Shaping an antibody against a Streptomyces IS3 family transposase

The starting design is an antibody Fv that sits across a helix of a Streptomyces IS3 family transposase and the loop that follows it. Its light chain (LC) lies mainly along the helix, and its heavy chain (HC) covers the helix end and the loop. The structures and binding changes described here are a computational model's predictions, not observations.

Target sequence: MNRFQFVADHARRFGVKRLRQVLGIARSSFYYWCRTAPLRAARQAADAQLAAKIREVHRDSDGTYGVPRITAELCGNGQQVNHKRVARLMRSIGLAGLRLRKRHRTTSRTRLR

Starting design: VH: EVQLQQSGPELVKPGASVKMSCKASGYTFTNHKMHWVKQKPGQGLEWIGYINPKYGKTKYNEKFKGKATLTSDKSSSTAYMELSSLTSEDSAVYYCARAPSLGYWGQGTLVTVSA VL: DIVMTQSPATLSVTPGDRVSLSCRASQSVELLLHWYRQKSHESPRLLIKYANELESGIPSRFSGSGSGSDFTLSINSVEPEDVGVYYCQNDYGTSLTFGSGTKLEIK

Here is the predicted structure of the unmutated complex.
Amino acid sequence: MNRFQFVADHARRFGVKRLRQVLGIARSSFYYWCRTAPLRAARQAADAQLAAKIREVHRDSDGTYGVPRITAELCGNGQQVNHKRVARLMRSIGLAGLRLRKRHRTTSRTRLR
Amino acid sequence: EVQLQQSGPELVKPGASVKMSCKASGYTFTNHKMHWVKQKPGQGLEWIGYINPKYGKTKYNEKFKGKATLTSDKSSSTAYMELSSLTSEDSAVYYCARAPSLGYWGQGTLVTVSA
Amino acid sequence: DIVMTQSPATLSVTPGDRVSLSCRASQSVELLLHWYRQKSHESPRLLIKYANELESGIPSRFSGSGSGSDFTLSINSVEPEDVGVYYCQNDYGTSLTFGSGTKLEIK
């Protein structure tokens, strides 16, 4: 549970100052958190939108595109995004690319011919 | 600029086959699936299937298996759809459209099946 | 297959009206829902992608909202050129499905 959210949810009944003092939250930290709530919501919405685009690109590649190729495709379509953000979102929605042959292909390919 | 140019209208007899084309330009043909959509006069849109031109992989709406065959030619950047054993139920406009989010559509190919 | 249900089937309006078109999916499609308009004798045109992203070149009077299984296309002030049939389309699975359409017409 987020202590700032707890204060906001119960402030009407118990008062902000009392709740802050009980939970050990500085006054300035709580009001900064309140002021930045719209920015946090906007980031969540942007992440959800980007995750949908990642899922679509991944499906359209038949599951073969990993982070580098998905990032390149999104950037080529005008999306401003970096590898780290794509990687984080792919992990959060359980997607990975096809790089599976590196070790298996090397073993199978070497010297058998 | 992305463009999808479809072949012209077809007037065909029942039982025959027809093959139509969708020539793509303005992008790397093999990087995007090509979808096909049917629209009977005065009716809605019905998805037929897609081809992935990179691998030749296809997927069909079950309703159109055995009716439609999707192919492509990488060297000419052209997708094709062949309709077989034509009946009056096949009279429609047929569109090609490029994935993702189907932002680019061809102008449509009118097929009329008439005795 | 995911069934897309659109309502109303027909909407008759006066220019300047604010209108809302409904699209419901039989299961969650997350944000993978797109909206198209088809004018008479034309190809469909993409208006809104990923539920709420306005396609380039589409007037700002169009907007989309919703996620999961319940989606809305809004036009805040209808113009005569907006006459046509509006389709929602599921992009979640490997099979695409379209709604039956909402016809927008001017009284």

Numbering is sequential along each chain, and residues without an HC or LC label belong to the target. Each candidate is built from, and compared with, the working design, the best one so far.

We begin with glutamate in place of LC Lys49, which grazes Gln49, and arginine in place of LC Glu53, which hydrogen-bonds to Gln49 and forms a salt bridge with Lys53. The binder ends up with far worse predicted binding. No reliable pose emerges. Arginine facing Lys53 could be repelled, though either mutation may be responsible.

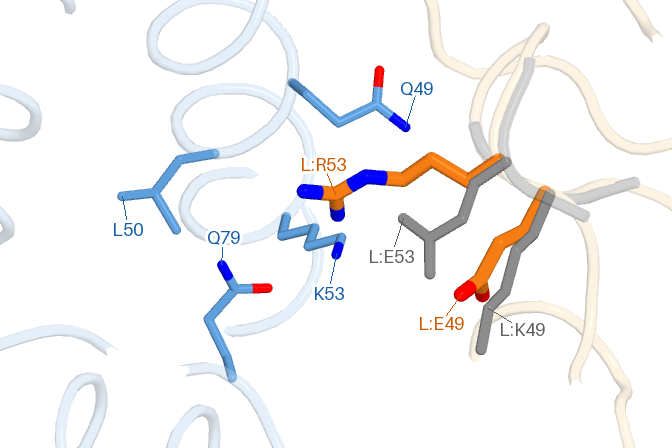
LC Glu53Arg and Lys49Glu overlaid on the earlier pose near Gln49 and Lys53, with old side chains gray, new ones orange and target residues blue. In every panel, a dashed line is a polar contact in that particular model; some don't hold up in repeat predictions, and the text doesn't count them.

The next candidate has only histidine in place of LC Glu53, the partner of Gln49 and Lys53. With this mutation, binding would probably be severely compromised. The model cannot place the binder confidently, which suggests that the acid facing Lys53 is an anchor.

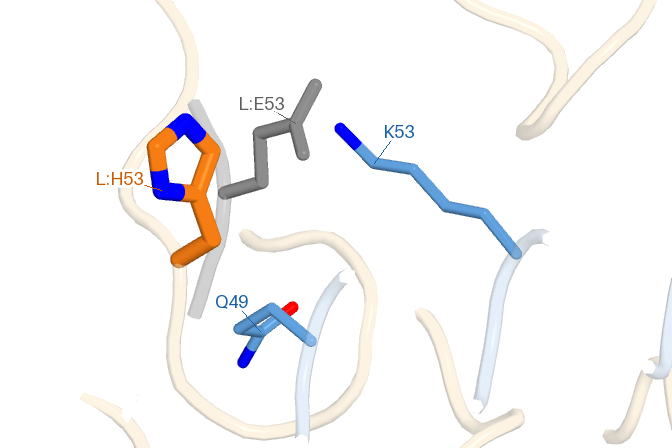
LC Glu53His beside Gln49 and Lys53.

Now aspartate goes in place of that same LC Glu53, with phenylalanine in place of HC Tyr55, which brushes Asp62 and Thr64. Predicted affinity stands far below that of the working design. The pose is again uncertain. Aspartate keeps the charge but may lack the reach, although the missing tyrosine hydroxyl could also matter.

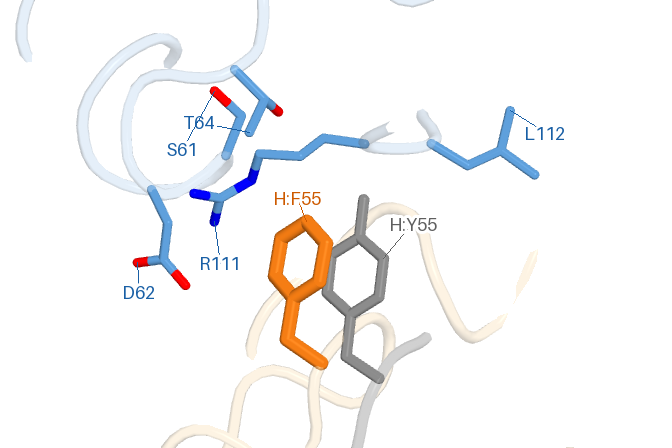
HC Tyr55Phe near Asp62 and Thr64.

Next comes glutamine in place of LC Asn52, which hydrogen-bonds to Gln49, and aspartate in place of LC Thr94, at the fringe of Arg59. The computed verdict is a gain, and this becomes the working design. Glutamine keeps the bond, and LC Leu31 now packs against Gln49. The aspartate only skims Arg59 but may offer a favorable charge, so the credit cannot be assigned.

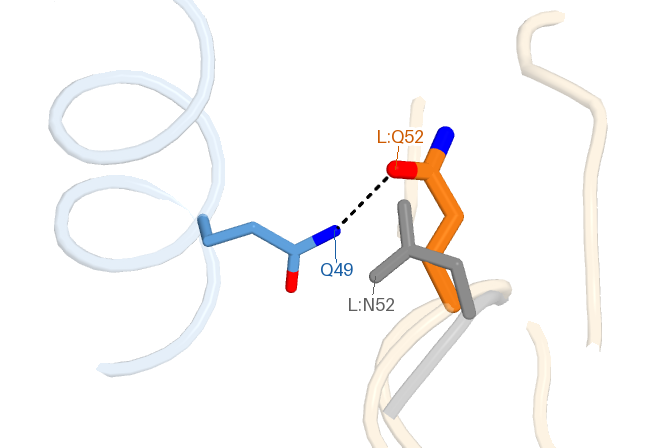
LC Asn52Gln beside Gln49.

Another candidate puts phenylalanine in place of LC Leu32, which rests on Ala52 and Arg55, and leucine in place of LC Glu53, still paired with Lys53. Predicted affinity turns out much lower. There is no dependable pose, and losing the salt bridge could explain that without implicating phenylalanine.

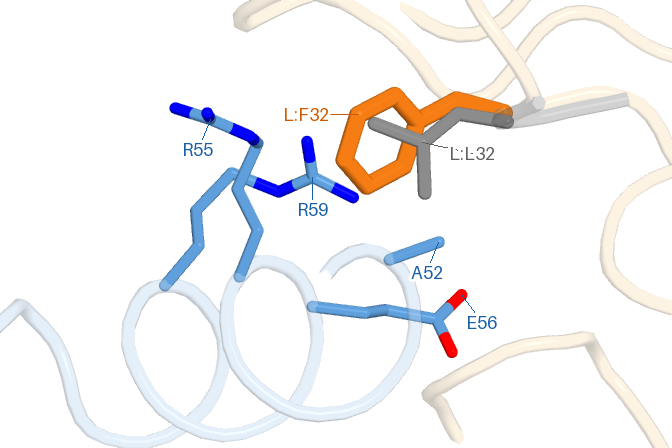
LC Leu32Phe overlaid on the earlier pose near Ala52, Arg55 and Glu56.

Here isoleucine goes in place of LC Leu32, on Ala52 and Arg55, and glutamate in place of LC Tyr50, which lies over Ala52, Lys53 and Glu56 and hydrogen-bonds to Gln49 and Glu56. The binder ends up much weaker in the model. No pose is convincing. An acid beside Glu56 is a plausible culprit, but isoleucine's branching may contribute.

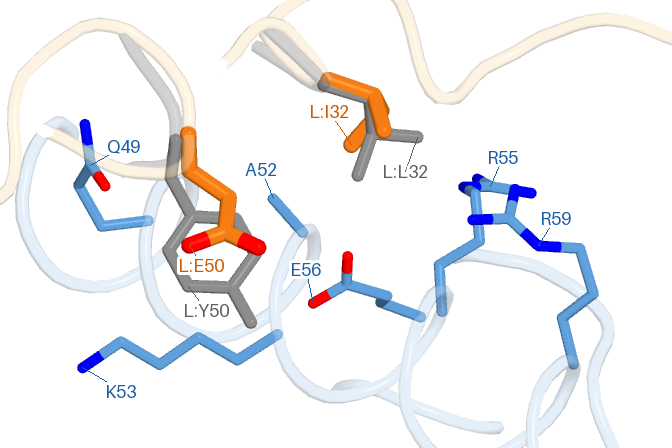
LC Tyr50Glu and Leu32Ile overlaid on the earlier pose near Ala52, Lys53 and Glu56.

HC Lys33 bonds to the Arg59 backbone and to Asp60 and forms a salt bridge with Asp62, while HC Tyr55 now leans on Thr64. With glutamate in place of the lysine and phenylalanine in place of the tyrosine, binding would probably be badly compromised. The model finds no trustworthy pose. Glutamate between two aspartates is likely repelled, though the phenylalanine is never tested alone.

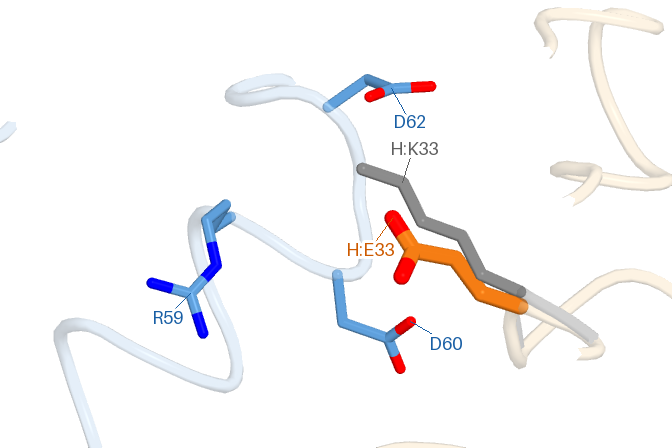
HC Lys33Glu overlaid on the earlier pose near Arg59, Asp60 and Asp62.

Next is phenylalanine in place of HC Asn31, which makes only glancing contact with Asp60 and Tyr65. Predicted affinity stands about level with the working design's. The ring stays just as peripheral, so its extra surface apparently goes unused.

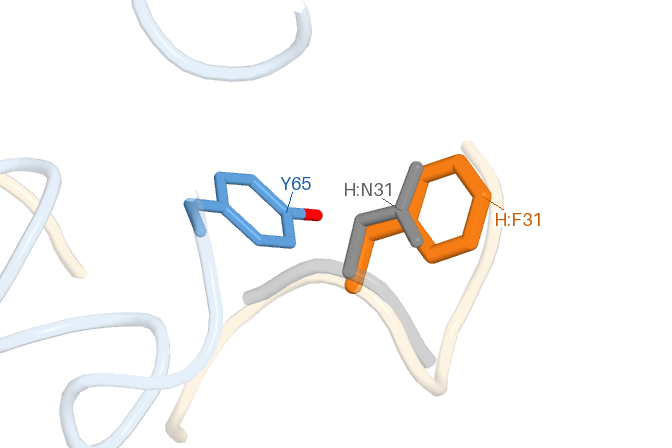
HC Asn31Phe beside Tyr65.

Then comes glycine in place of LC Tyr92, which only brushes Arg59. The computed verdict is a loss. Local contact hardly changes, but HC His32 and HC Lys33 lose hydrogen bonds to Asp60, and HC Asn52 loses its bond to Asp62. Perhaps glycine loosens the loop and shifts how the whole Fv sits.

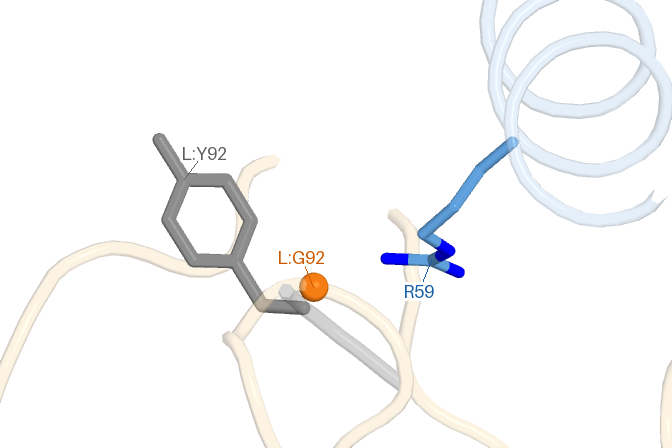
LC Tyr92Gly near Arg59.

The following candidate has histidine in place of HC Ser101, whose backbone bonds to Glu56, and tryptophan in place of LC Leu32, on Ala52 and Arg55. Predicted affinity turns out far lower. No credible pose remains, possibly because the larger side chains crowd the same stretch of helix.

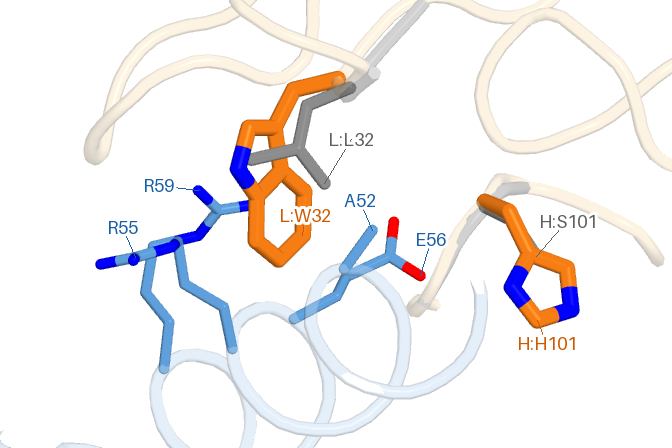
LC Leu32Trp and HC Ser101His overlaid on the earlier pose near Arg55 and Glu56.

Now arginine goes in place of HC Asn31, on the edge of Asp60 and Tyr65, and serine in place of LC Tyr50, which spans the helix from Gln49 to Glu56. The binder ends up binding about as well as before in the model. Arginine stays peripheral, and serine keeps only the backbone bond to Gln49. LC Leu32 gains contact with Glu56, perhaps compensating, while HC Ser101 and LC Asp91 lose theirs.

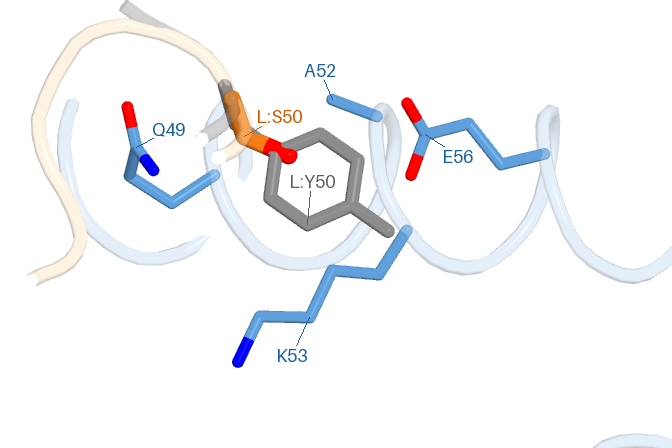
LC Tyr50Ser facing Gln49, Ala52, Lys53 and Glu56.

Next is histidine alone in place of LC Leu32, over Ala52 and Arg55. With this mutation, binding would probably be improved, so it joins the working design. Histidine keeps that packing and also touches and hydrogen-bonds to Glu56. A compact polar ring seems to suit this charged surface, even though LC Glu30 loses its salt bridge to Arg55, and HC Ser101 and LC Asp91 give up contacts with Glu56.

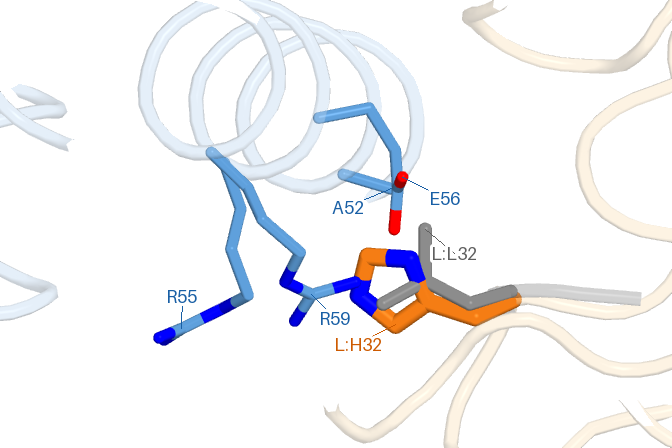
LC Leu32His among Ala52, Arg55 and Glu56.

Another candidate has lysine in place of HC Asn52, which hydrogen-bonds to Asp62, and leucine in place of HC Tyr55, against Thr64. Predicted affinity stands well below the working design's. Lysine engages Asp60 and Asp62, and HC Lys33 gains a salt bridge to Asp60, but HC Lys33 and HC His32 lose hydrogen bonds, and leucine makes no lasting contact. The added charge pairs apparently cannot repay those losses.

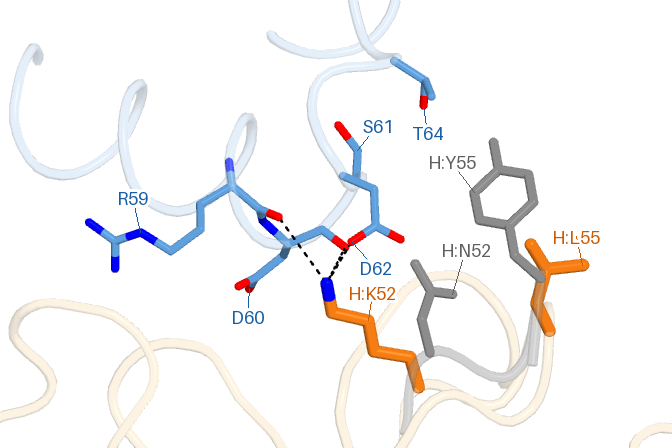
HC Asn52Lys and Tyr55Leu near Asp60, Asp62 and Thr64.

We then try glutamine in place of both HC Lys33, which grips Arg59, Asp60 and Asp62, and LC His32, which lies on Ala52 and Arg55 and bonds to Glu56. The computed verdict is neutral. HC Gln33 keeps the same partners, hydrogen-bonding to Asp62 as its neighbors add contacts with the loop. LC Gln32 trades Glu56 for a bond to the Ala52 backbone. Neutral hydrogen-bond donors seem workable here, at least together.

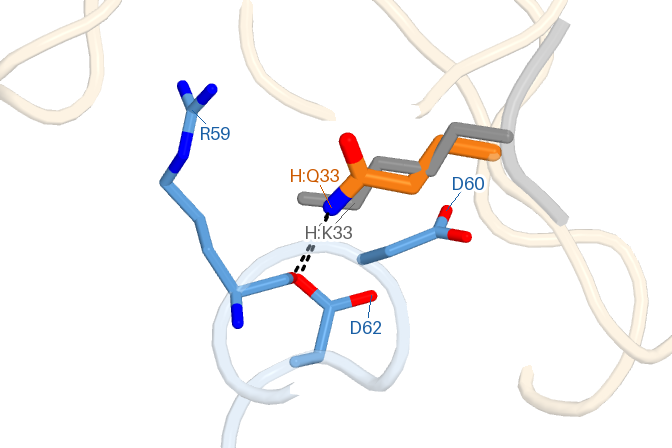
HC Lys33Gln beside Arg59, Asp60 and Asp62.

LC Asp91 bonds to Arg59 through its backbone but sits near the like-charged Glu56, and LC Gly93 now only skims Arg59. With serine in place of the aspartate and threonine in place of the glycine, predicted affinity turns out higher, and both are carried forward. Serine keeps the backbone bond and adds a hydrogen bond to Glu56, threonine's backbone bonds to Arg59, and LC Asp94 settles against that arginine. Relief of repulsion is a likely contributor, though neither mutation is isolated.

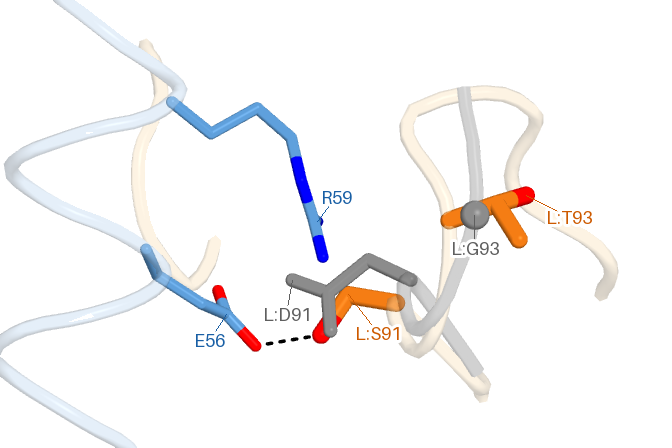
LC Asp91Ser and Gly93Thr beside Glu56 and Arg59.

Next, valine goes in place of LC Leu31, on Ala48 and Gln49, and glycine in place of LC Ser91, bonded to Glu56 and Arg59. The binder ends up with much the same predicted affinity. Valine loses Ala48 and glycine loses Glu56, but LC His34 and LC Tyr50 pick up bonds to Glu56. Shedding the acid at LC position 91 may matter more than having serine there.

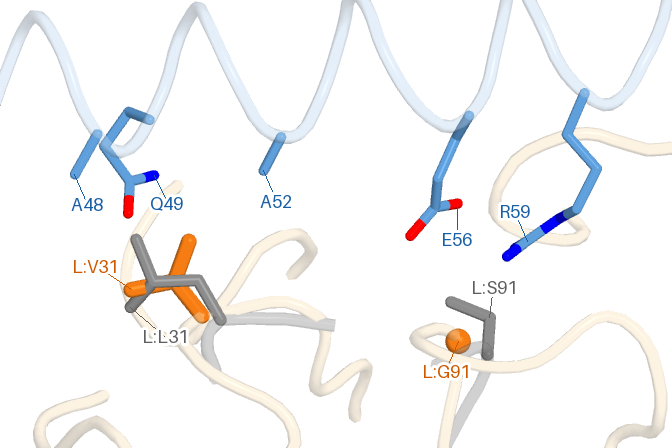
LC Leu31Val and Ser91Gly near Ala48, Gln49, Glu56 and Arg59.

With serine in place of both LC Gln52, by now barely reaching Gln49, and LC Asp94, against Arg59, binding would probably be essentially untouched. LC Ser52 hydrogen-bonds to Gln49, while LC Ser94 and LC His32 bond to Arg113 at the end of the target sequence. These gains may simply offset lost packing on Arg59 and Asp60.

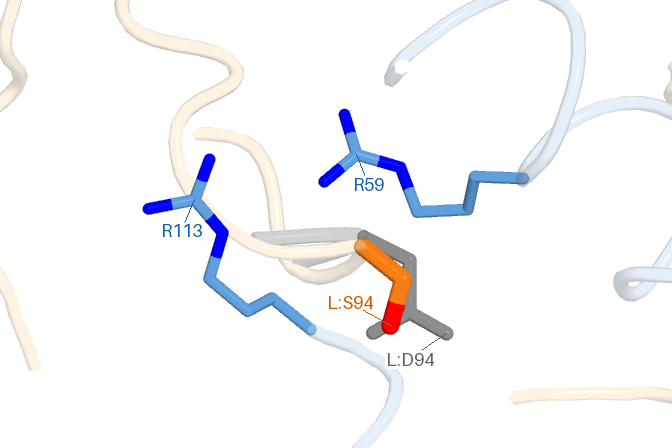
LC Asp94Ser near Arg59 and Arg113.

Then there is glutamine in place of LC Tyr50, which covers Ala52, Lys53 and Glu56 and bonds to Gln49 through its backbone. Predicted affinity stands below that of the working design. Glutamine keeps all of these except Glu56, which gains a bond from LC His34, and LC Thr93 loses its bond to Arg59. Since serine was tolerated here in an earlier pairing, losing the ring is not a full explanation.

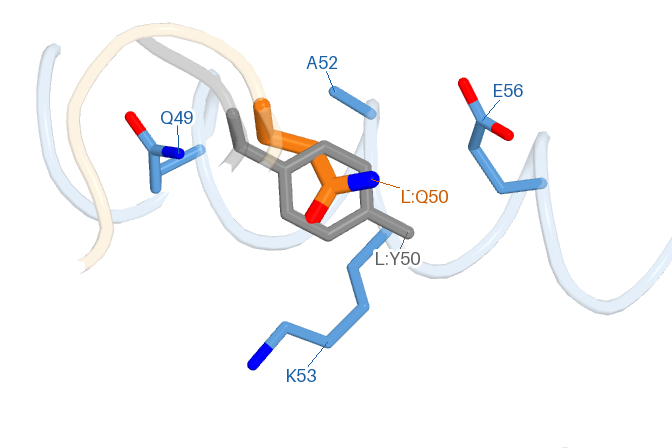
LC Tyr50Gln facing Gln49, Ala52, Lys53 and Glu56.

The best design overall carries LC His32, Gln52, Ser91, Thr93 and Asp94, with the HC unchanged. It is predicted to bind far better than the starting design, with moderate confidence in the modelled interface.

Final design: VH: EVQLQQSGPELVKPGASVKMSCKASGYTFTNHKMHWVKQKPGQGLEWIGYINPKYGKTKYNEKFKGKATLTSDKSSSTAYMELSSLTSEDSAVYYCARAPSLGYWGQGTLVTVSA VL: DIVMTQSPATLSVTPGDRVSLSCRASQSVELHLHWYRQKSHESPRLLIKYAQELESGIPSRFSGSGSGSDFTLSINSVEPEDVGVYYCQNSYTDSLTFGSGTKLEIK

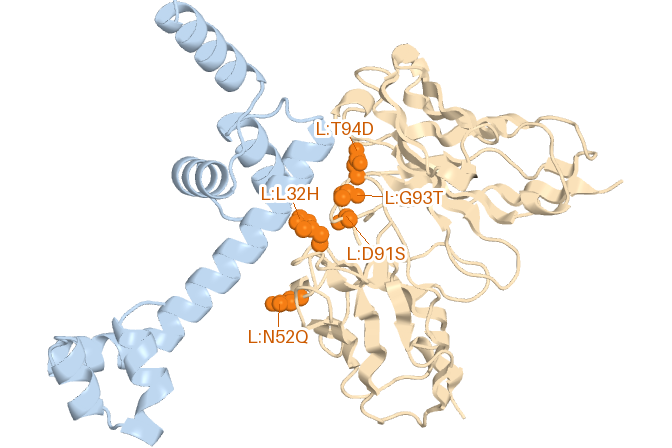
The final complex, with the target pale blue, the binder pale orange and the mutated side chains as orange spheres.

Along the helix, the predictions favor glutamate at LC position 53 to meet Lys53, a compact polar residue such as histidine at LC position 32, and a small uncharged one at LC position 91 beside Glu56. Tyrosine is the safest choice at LC positions 50 and 92, and the backbone of LC residues 91 to 93 holds Arg59. At the acidic loop, they favor a donor such as lysine or glutamine at HC position 33, with HC Asn52 and HC Lys57 on Asp62 and HC Tyr55 on Thor Thr64's side of the loop. They argue against replacing LC Glu53 or putting glycine at LC position 92 and, less firmly because those mutations came in pairs, against acids facing Glu56, Asp60 or Asp62 and bulky aromatics at LC position 32.